# Editing a minibinder against a Mesorhizobium DUF6894 protein

The target is a DUF6894 domain-containing protein from Mesorhizobium.

Target sequence: MNRYFFDVYNSDGQVLDEDGQFFESRDRARAEALRVLHDVARDEMPDRDLVKITVKVRSDNGAQMFEASLILTTGWSASAFVAPK

Starting binder sequence: DNLELAPGEILIILITITFYDPENGGKPRTVTFPDVEVKSLREVLEILDELIKARNPEEAARLFNEVMRRLQ

Structure prediction before any mutation:
Amino acid sequence: MNRYFFDVYNSDGQVLDEDGQFFESRDRARAEALRVLHDVARDEMPDRDLVKITVKVRSDNGAQMFEASLILTTGWSASAFVAPK
Amino acid sequence: DNLELAPGEILIILITITFYDPENGGKPRTVTFPDVEVKSLREVLEILDELIKARNPEEAARLFNEVMRRLQ
């Protein structure tokens, strides 16, 4: 069991994790970071046309071990543009 | 609630992942996937659920391609 910290950045600012969570492995901590990324994006998308979210994982000694970023926006399908003559 | 899109409306996403490998001196290795069009936030979840399994950039790229084939 090792402790990992999950810092979250979005367009409005950042939330630095001061408590941390324990995981059995780095792989488990990386998986949690991607789940956090998804959950934050899900919560923000209904209110915005553009969402930018970054999650950074720090280990107990302060070293960064993983980072994931997601940018979402709405648009229109290119295939919906094509019409037959 | 799931995000509801208008007919013909899509989500365009860009994902970037950086791994820091302690066996390689903690040096970063970054993969940026091409912009993708998906039809719902659920498809974004499916992509991320597959990428969770990746331990390095090469696995992340392979898993991304596999999930994209499934979602087409």

All structures and binding outcomes here are computed predictions, not measurements.

## Design 1: A54Q

The binder's loop residue A54 only grazes target R30. Against the starting sequence, our first working design, the predicted outcome of A54Q is a large loss. Glutamine still grazes R30, but binder P22 and R55 lose their packing on target R26 and D27. The larger side chain may displace these loops, and alanine stays.

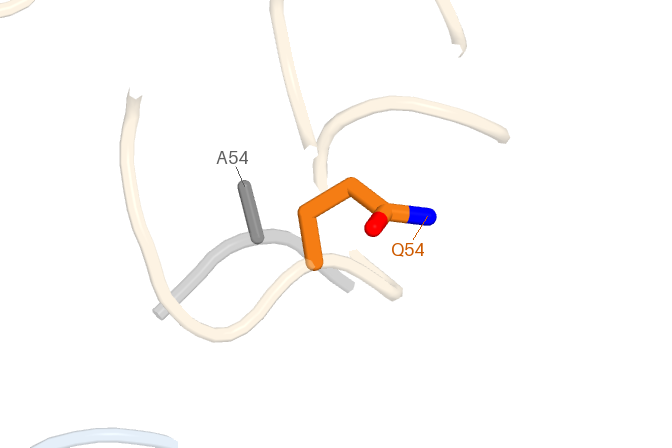
Close-up of A54Q, with the old side chain gray and the new one orange; target residues, blue in other close-ups, are too distant to draw. Only one of the repeated predictions is pictured each time, with dashes for its possible hydrogen bonds; the text goes by what most predictions agree on, which may be fewer bonds.

## Design 2: I12Y+T32S

I12, in the binder's first strand, pairs its backbone with target T73, while T32, in its second strand, has no lasting target contact. The variant is predicted to associate about as readily as the working design, which stands. Tyrosine keeps the backbone hydrogen bond and serine gains no partner, so probably neither side chain matters much.

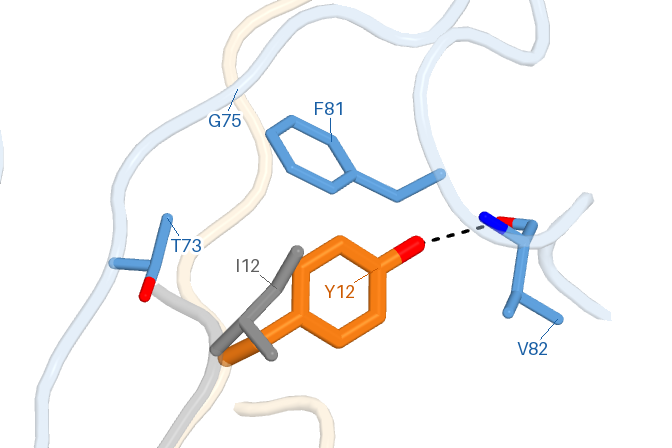
I12Y with target T73, G75, F81 and V82.

## Design 3: I13V+R55K

Binder I13, in the first strand, rests on target L72, and the binder's loop residue R55 lies against target D27. Together, the edits leave modelled binding about where it was and are not kept. Both replacements hold the same partners, plausibly because valine remains hydrophobic and lysine remains positive beside an acidic residue.

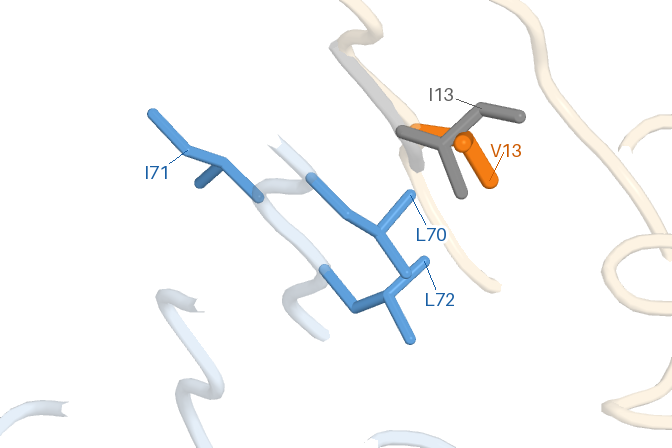
I13V with target L70, I71 and L72.

## Design 4: I17L+I52E

On the binder, first-strand I17 touches target F66, and helix residue I52 touches target A31 and L34. In the prediction, the pair appears to boost binding, and both edits enter the working design.

Leucine keeps F66 and also reaches target A68. Glutamate preserves the old packing and adds a salt bridge to target R35. Either leucine's different branching or the new charge pair could be responsible, since neither edit is tested alone.

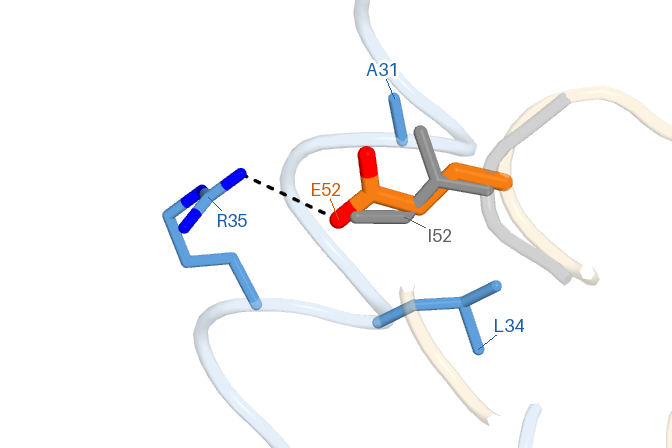
I52E with target A31, L34 and R35.

## Design 5: L45A

L45, in the binder's helix, leans on target H38. Compared with the working design, the computed outcome is a wash, and leucine stays. Alanine still reaches H38, suggesting that the helices sit close enough here for a small side chain to serve.

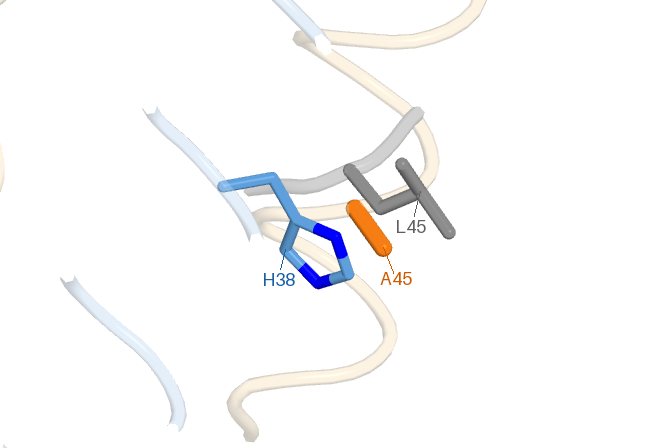
L45A with target H38.

## Design 6: E9Y

E9, early in the binder's first strand, lies against target T74 and W76. The variant is expected to bind about as well as the working design and is set aside. Tyrosine keeps only W76, which binder A6 and I10 stop packing against. The ring may simply take over surface that its neighbours already covered.

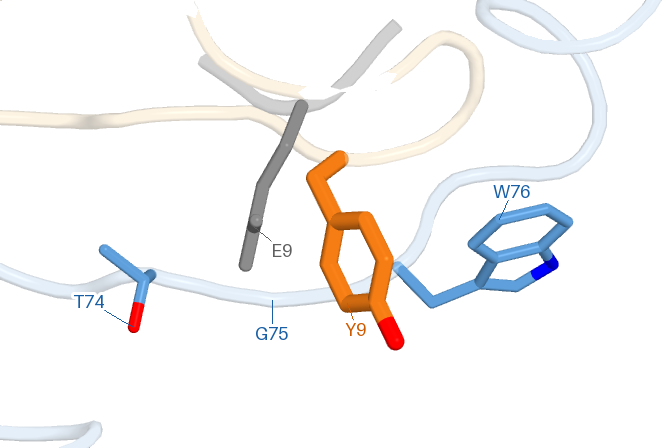
E9Y with target T74, G75 and W76.

## Design 7: L17F

The binder's strand residue L17 contacts target F66 and A68. Phenylalanine hardly moves predicted binding, so leucine remains. The ring additionally reaches target L34, and binder A54 gains a backbone hydrogen bond to target R30. However, binder E52 loses its packing on L34, so the changes may offset one another.

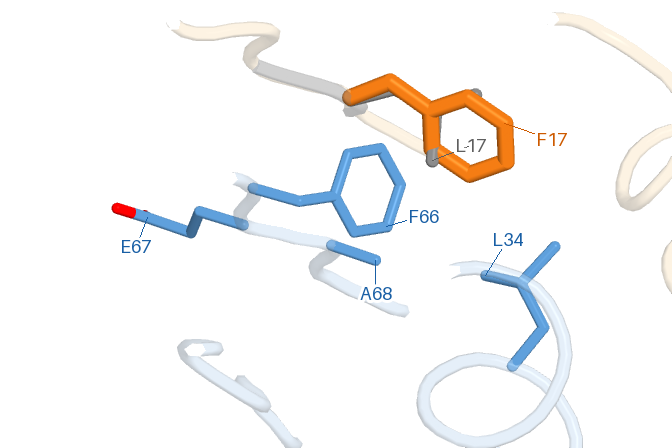
L17F with target L34, F66, E67 and A68.

## Design 8: L11A

L11, in the binder's first strand, only brushes target M45, L72, T73 and T74. L11A appears to strengthen modelled binding and joins the working design.

Alanine itself makes only glancing contacts. Elsewhere, binder L17, L41 and V44 gain packing on target L34, L72 and M45, respectively, while binder I10 loses packing on target G75. Removing a poorly fitting leucine probably lets the surrounding hydrophobic surfaces settle closer together.

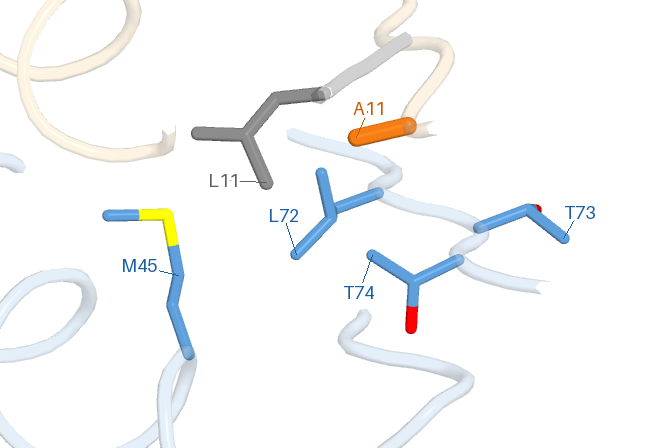
L11A with target M45, L72, T73 and T74.

## Design 9: I10V+I12V

The binder's strand residues I10 and I12 form backbone hydrogen bonds with target G75 and T73, and I10 also touches target S77. The predicted outcome is a draw, leaving the working design unchanged. Packing on S77 disappears, as does that of binder L14 and L41 on target I71 and L72. Both backbone bonds survive, however, and valine's preference for strands may explain the tolerance.

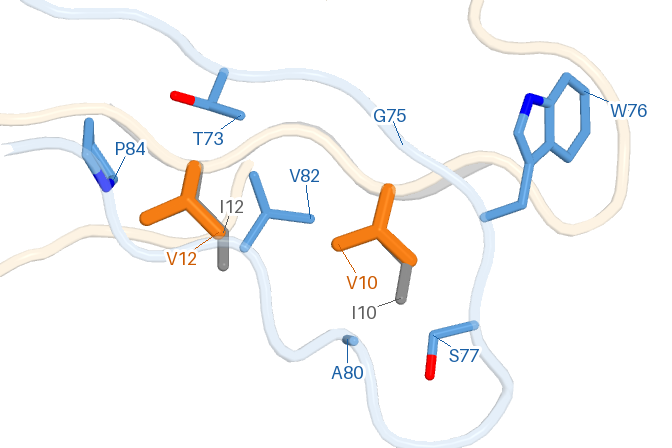
I10V+I12V with target residues including T73, G75, W76 and S77.

## Design 10: L41M+L51K

In the binder's helix, L41 sits against target M45 and L72, while L51 skims target L34. This variant is predicted to associate far less readily than the working design and is dropped.

Methionine touches target A41, R42 and M45 but not L72, and lysine still skims L34. Binder I12 and I15 gain contacts, but binder I13, L17 and V44 lose target L70, L34 and M45. A shifted helix or a charge near hydrophobic surface could be to blame; the paired edits leave this open.

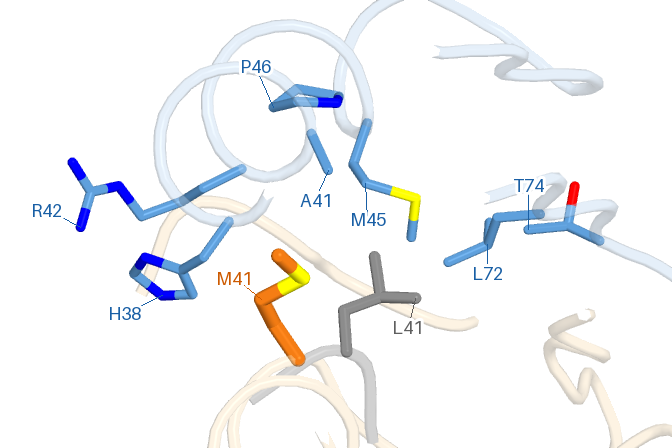
L41M with target residues including A41, R42, M45 and L72.

## Design 11: E9Q

Binder E9 now rests on target W76. Removing its charge with glutamine takes computed binding essentially nowhere, and the edit is not kept. Glutamine holds W76 and adds target T74, a contact perhaps too peripheral to matter.

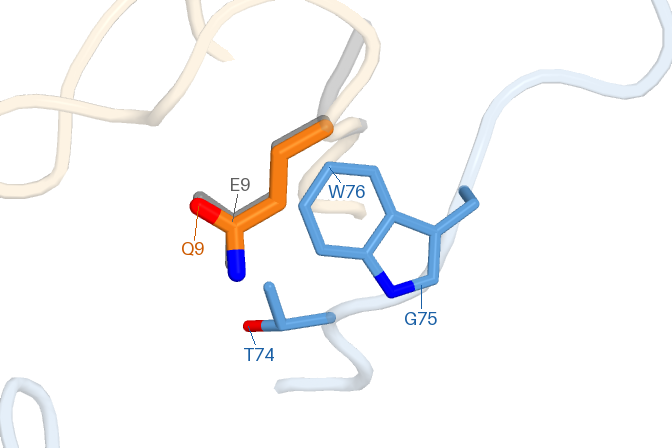
E9Q with target T74, G75 and W76.

## Design 12: E9R

This edit reverses the charge of binder E9, again beside target W76. It appears neutral in the prediction, so glutamate stays. Arginine forms a salt bridge with target D49, hydrogen-bonds to target T74 and lies along T74, G75 and W76. Meanwhile, binder A6 and L41 lose target W76 and L72, which may cancel any benefit. An attractive new contact need not improve the whole interface.

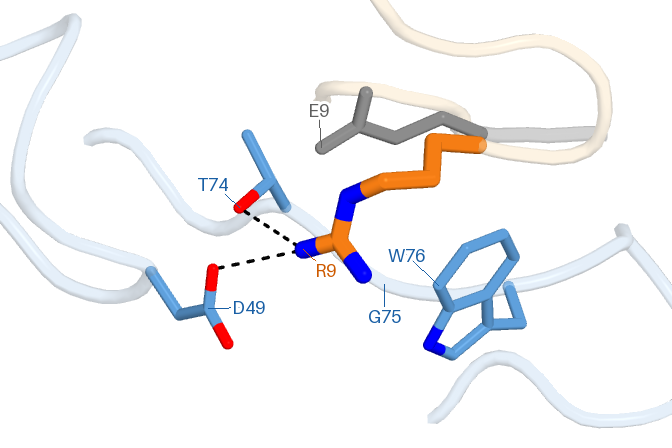
E9R with target D49, T74, G75 and W76.

## Design 13: I10R+I15W

In the binder's first strand, I10 pairs with target G75 and touches S77, while I15 grazes target S69 and L70. The modelled outcome is a large loss against the working design, and both edits are discarded.

Arginine keeps the backbone bond but loses S77, and tryptophan presses on L70. Binder L3 gains target R42, but binder L17 loses target L34, and binder L41 loses target M45 and L72. The bulky ring may wedge the hydrophobic core apart, although arginine could also contribute.

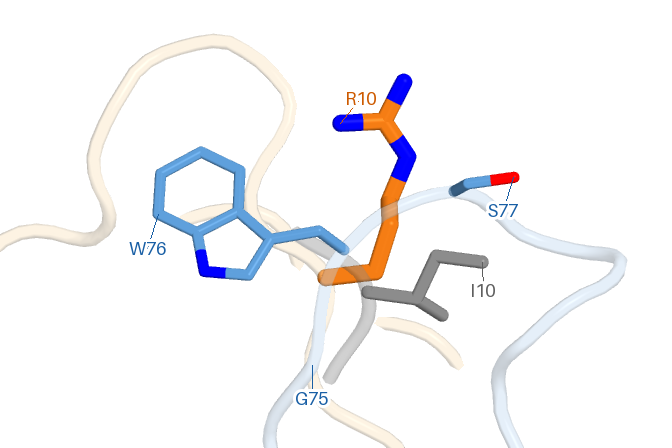
I10R with target G75, W76 and S77.

## Design 14: L14E

The binder's strand residue L14 both packs against target I71 and pairs with its backbone. The variant is predicted to associate more readily than the working design and replaces it. Glutamate keeps the backbone bond and gives up the packing, so the contacts do not explain the gain. One possibility is that this position is exposed enough to favor a charged side chain.

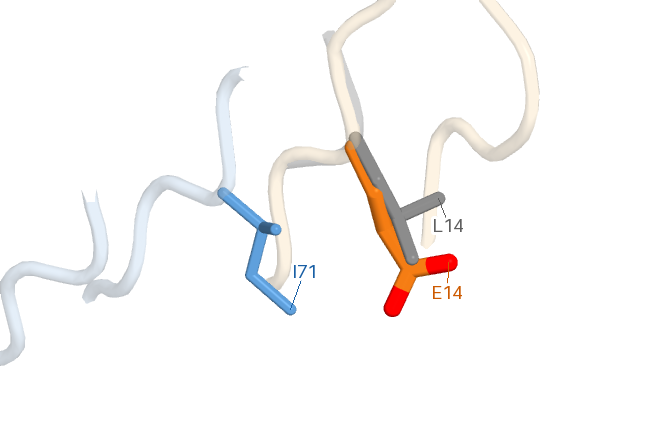
L14E with target I71.

## Design 15: L5F

L5, in the binder's opening loop, lightly touches target T74. L5F pushes predicted binding downward and is not carried forward. Phenylalanine finds no stable partner. Binder A11 gains target L72, but binder L41 trades L72 for target P46, and binder D49 loses its hydrogen bond to target H38. The cost may therefore be indirect, through a repositioned helix.

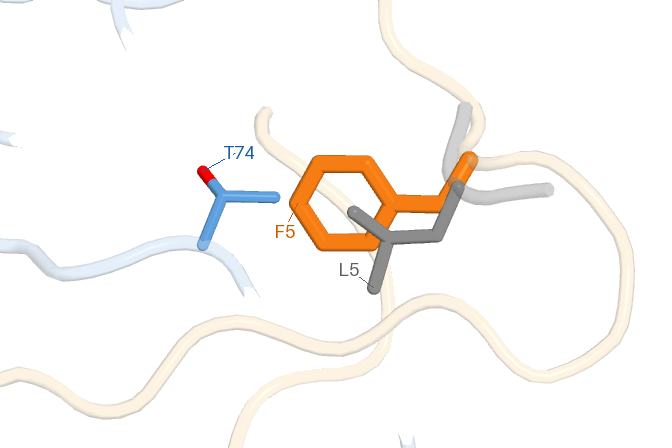
L5F with target T74.

## Design 16: L41Y

The binder's helix residue L41 contacts target M45 and L72. Tyrosine appears to leave computed binding about the same, so leucine stays. The new residue keeps both partners, reaches target P46 and T74, and hydrogen-bonds to the M45 backbone. There seems to be room for a ring here, though the extra contacts bring no clear advantage.

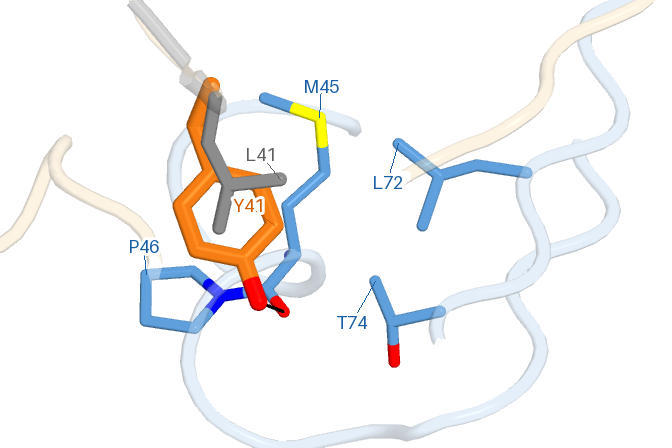
L41Y with target M45, P46, L72 and T74.

## Design 17: E9L+E52I

Binder E9 touches target W76 and sits near the like charge of target D49. Binder E52 contacts target A31 and L34 and forms the salt bridge to R35. The predicted outcome is a wash, and both glutamates remain.

Leucine covers target G75 and W76, while isoleucine packs against A31, L34 and R35. Binder L17 and D49 lose contact with target L34 and H38. The salt bridge thus looks replaceable, unless relief of repulsion at binder position 9 masks its loss.

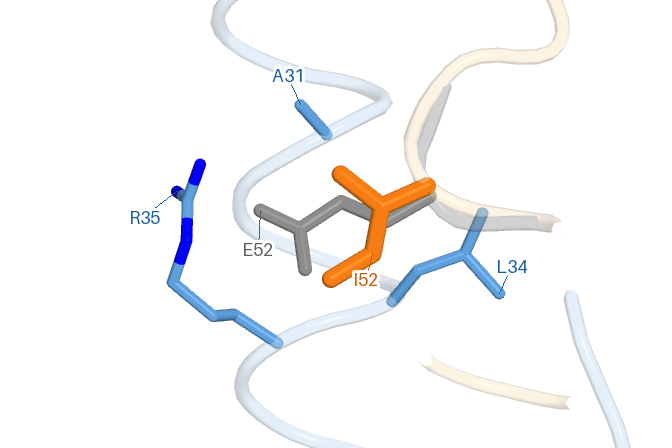
E52I with target A31, L34 and R35.

## Design 18: D49T

The binder's own D49, in its helix, hydrogen-bonds to target H38. The variant is expected to associate about as readily as the working design and is not adopted. Threonine only brushes H38, suggesting that the bond contributes little, as is common where water can compete.

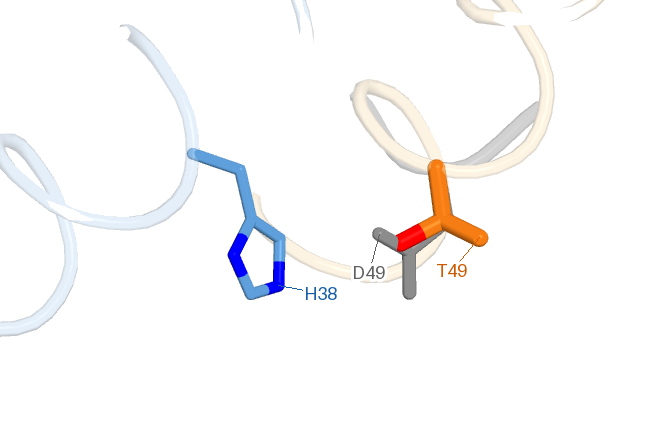
D49T with target H38.

## Design 19: P7L+L45Y

The binder's loop residue P7 grazes target W76, and its helix residue L45 now contacts target H38, R42 and M45. The pair lowers modelled binding and is rejected.

Leucine still only grazes W76, and tyrosine keeps H38 and R42 but loses M45. Binder L17, L41 and V44 also lose target L34, L72 and M45. Tyrosine may be too bulky between the helices, though losing proline's rigidity could matter too.

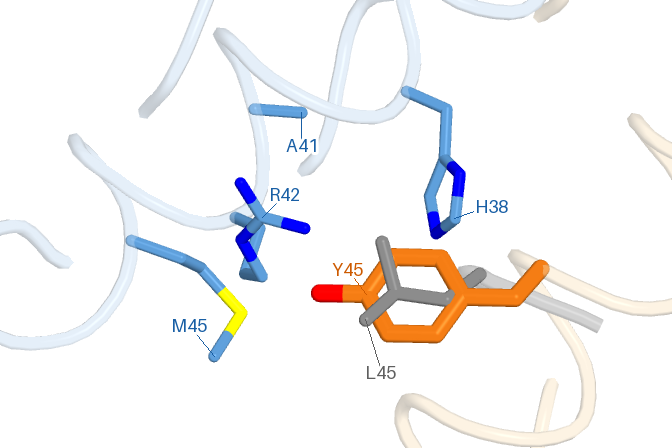
L45Y with target H38, A41, R42 and M45.

## The best design

The best design carries L11A+L14E+I17L+I52E and is predicted to bind far better than the start, with a confidently modelled interface.

Final sequence: DNLELAPGEIAIIEITLTFYDPENGGKPRTVTFPDVEVKSLREVLEILDELEKARNPEEAARLFNEVMRRLQ

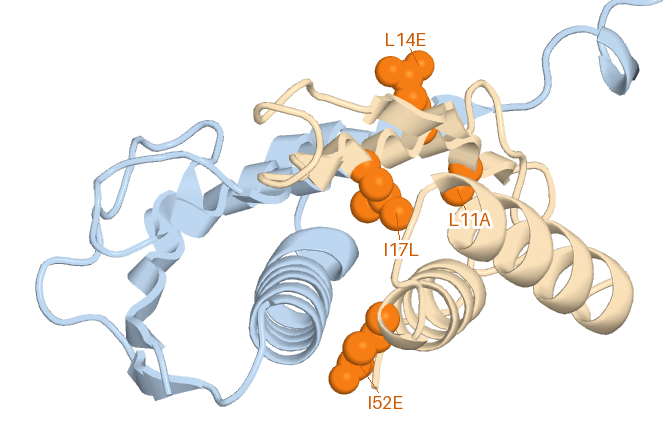
The whole final complex, with the target pale blue, the binder pale orange and the side chains that differ from the start as orange spheres.

## What this target wants from a binder

The predictions favor a binder strand whose even positions from 10 to 20 pair by backbone with the target strand from G75 back to M65. Side chains can vary here: binder position 12 tolerates valine or tyrosine, and 14 prefers glutamate to leucine.

They also favor a snug hydrophobic core. Binder I13, L17 and F19 cover target L72, L70, A68 and F66, while binder L41, V44, L45 and L48 meet the target helix around L37, H38, R42 and M45. Medium aliphatic side chains serve well, and aromatics at binder 17 or 41 add nothing clear. Binder position 11 does better with alanine than leucine.

Polar contacts look less decisive. Glutamate at binder 52 suits target R35 without being shown essential, and binder positions 9 and 49 tolerate the replacements tried.

The predictions disfavor A54Q and L5F in the loops, along with L41M+L51K, I10R+I15W and P7L+L45Y, where blame cannot be divided. Each disturbs contacts beyond the edited site, so be wary of added bulk or charge even where a residue seems hardly to touch the target.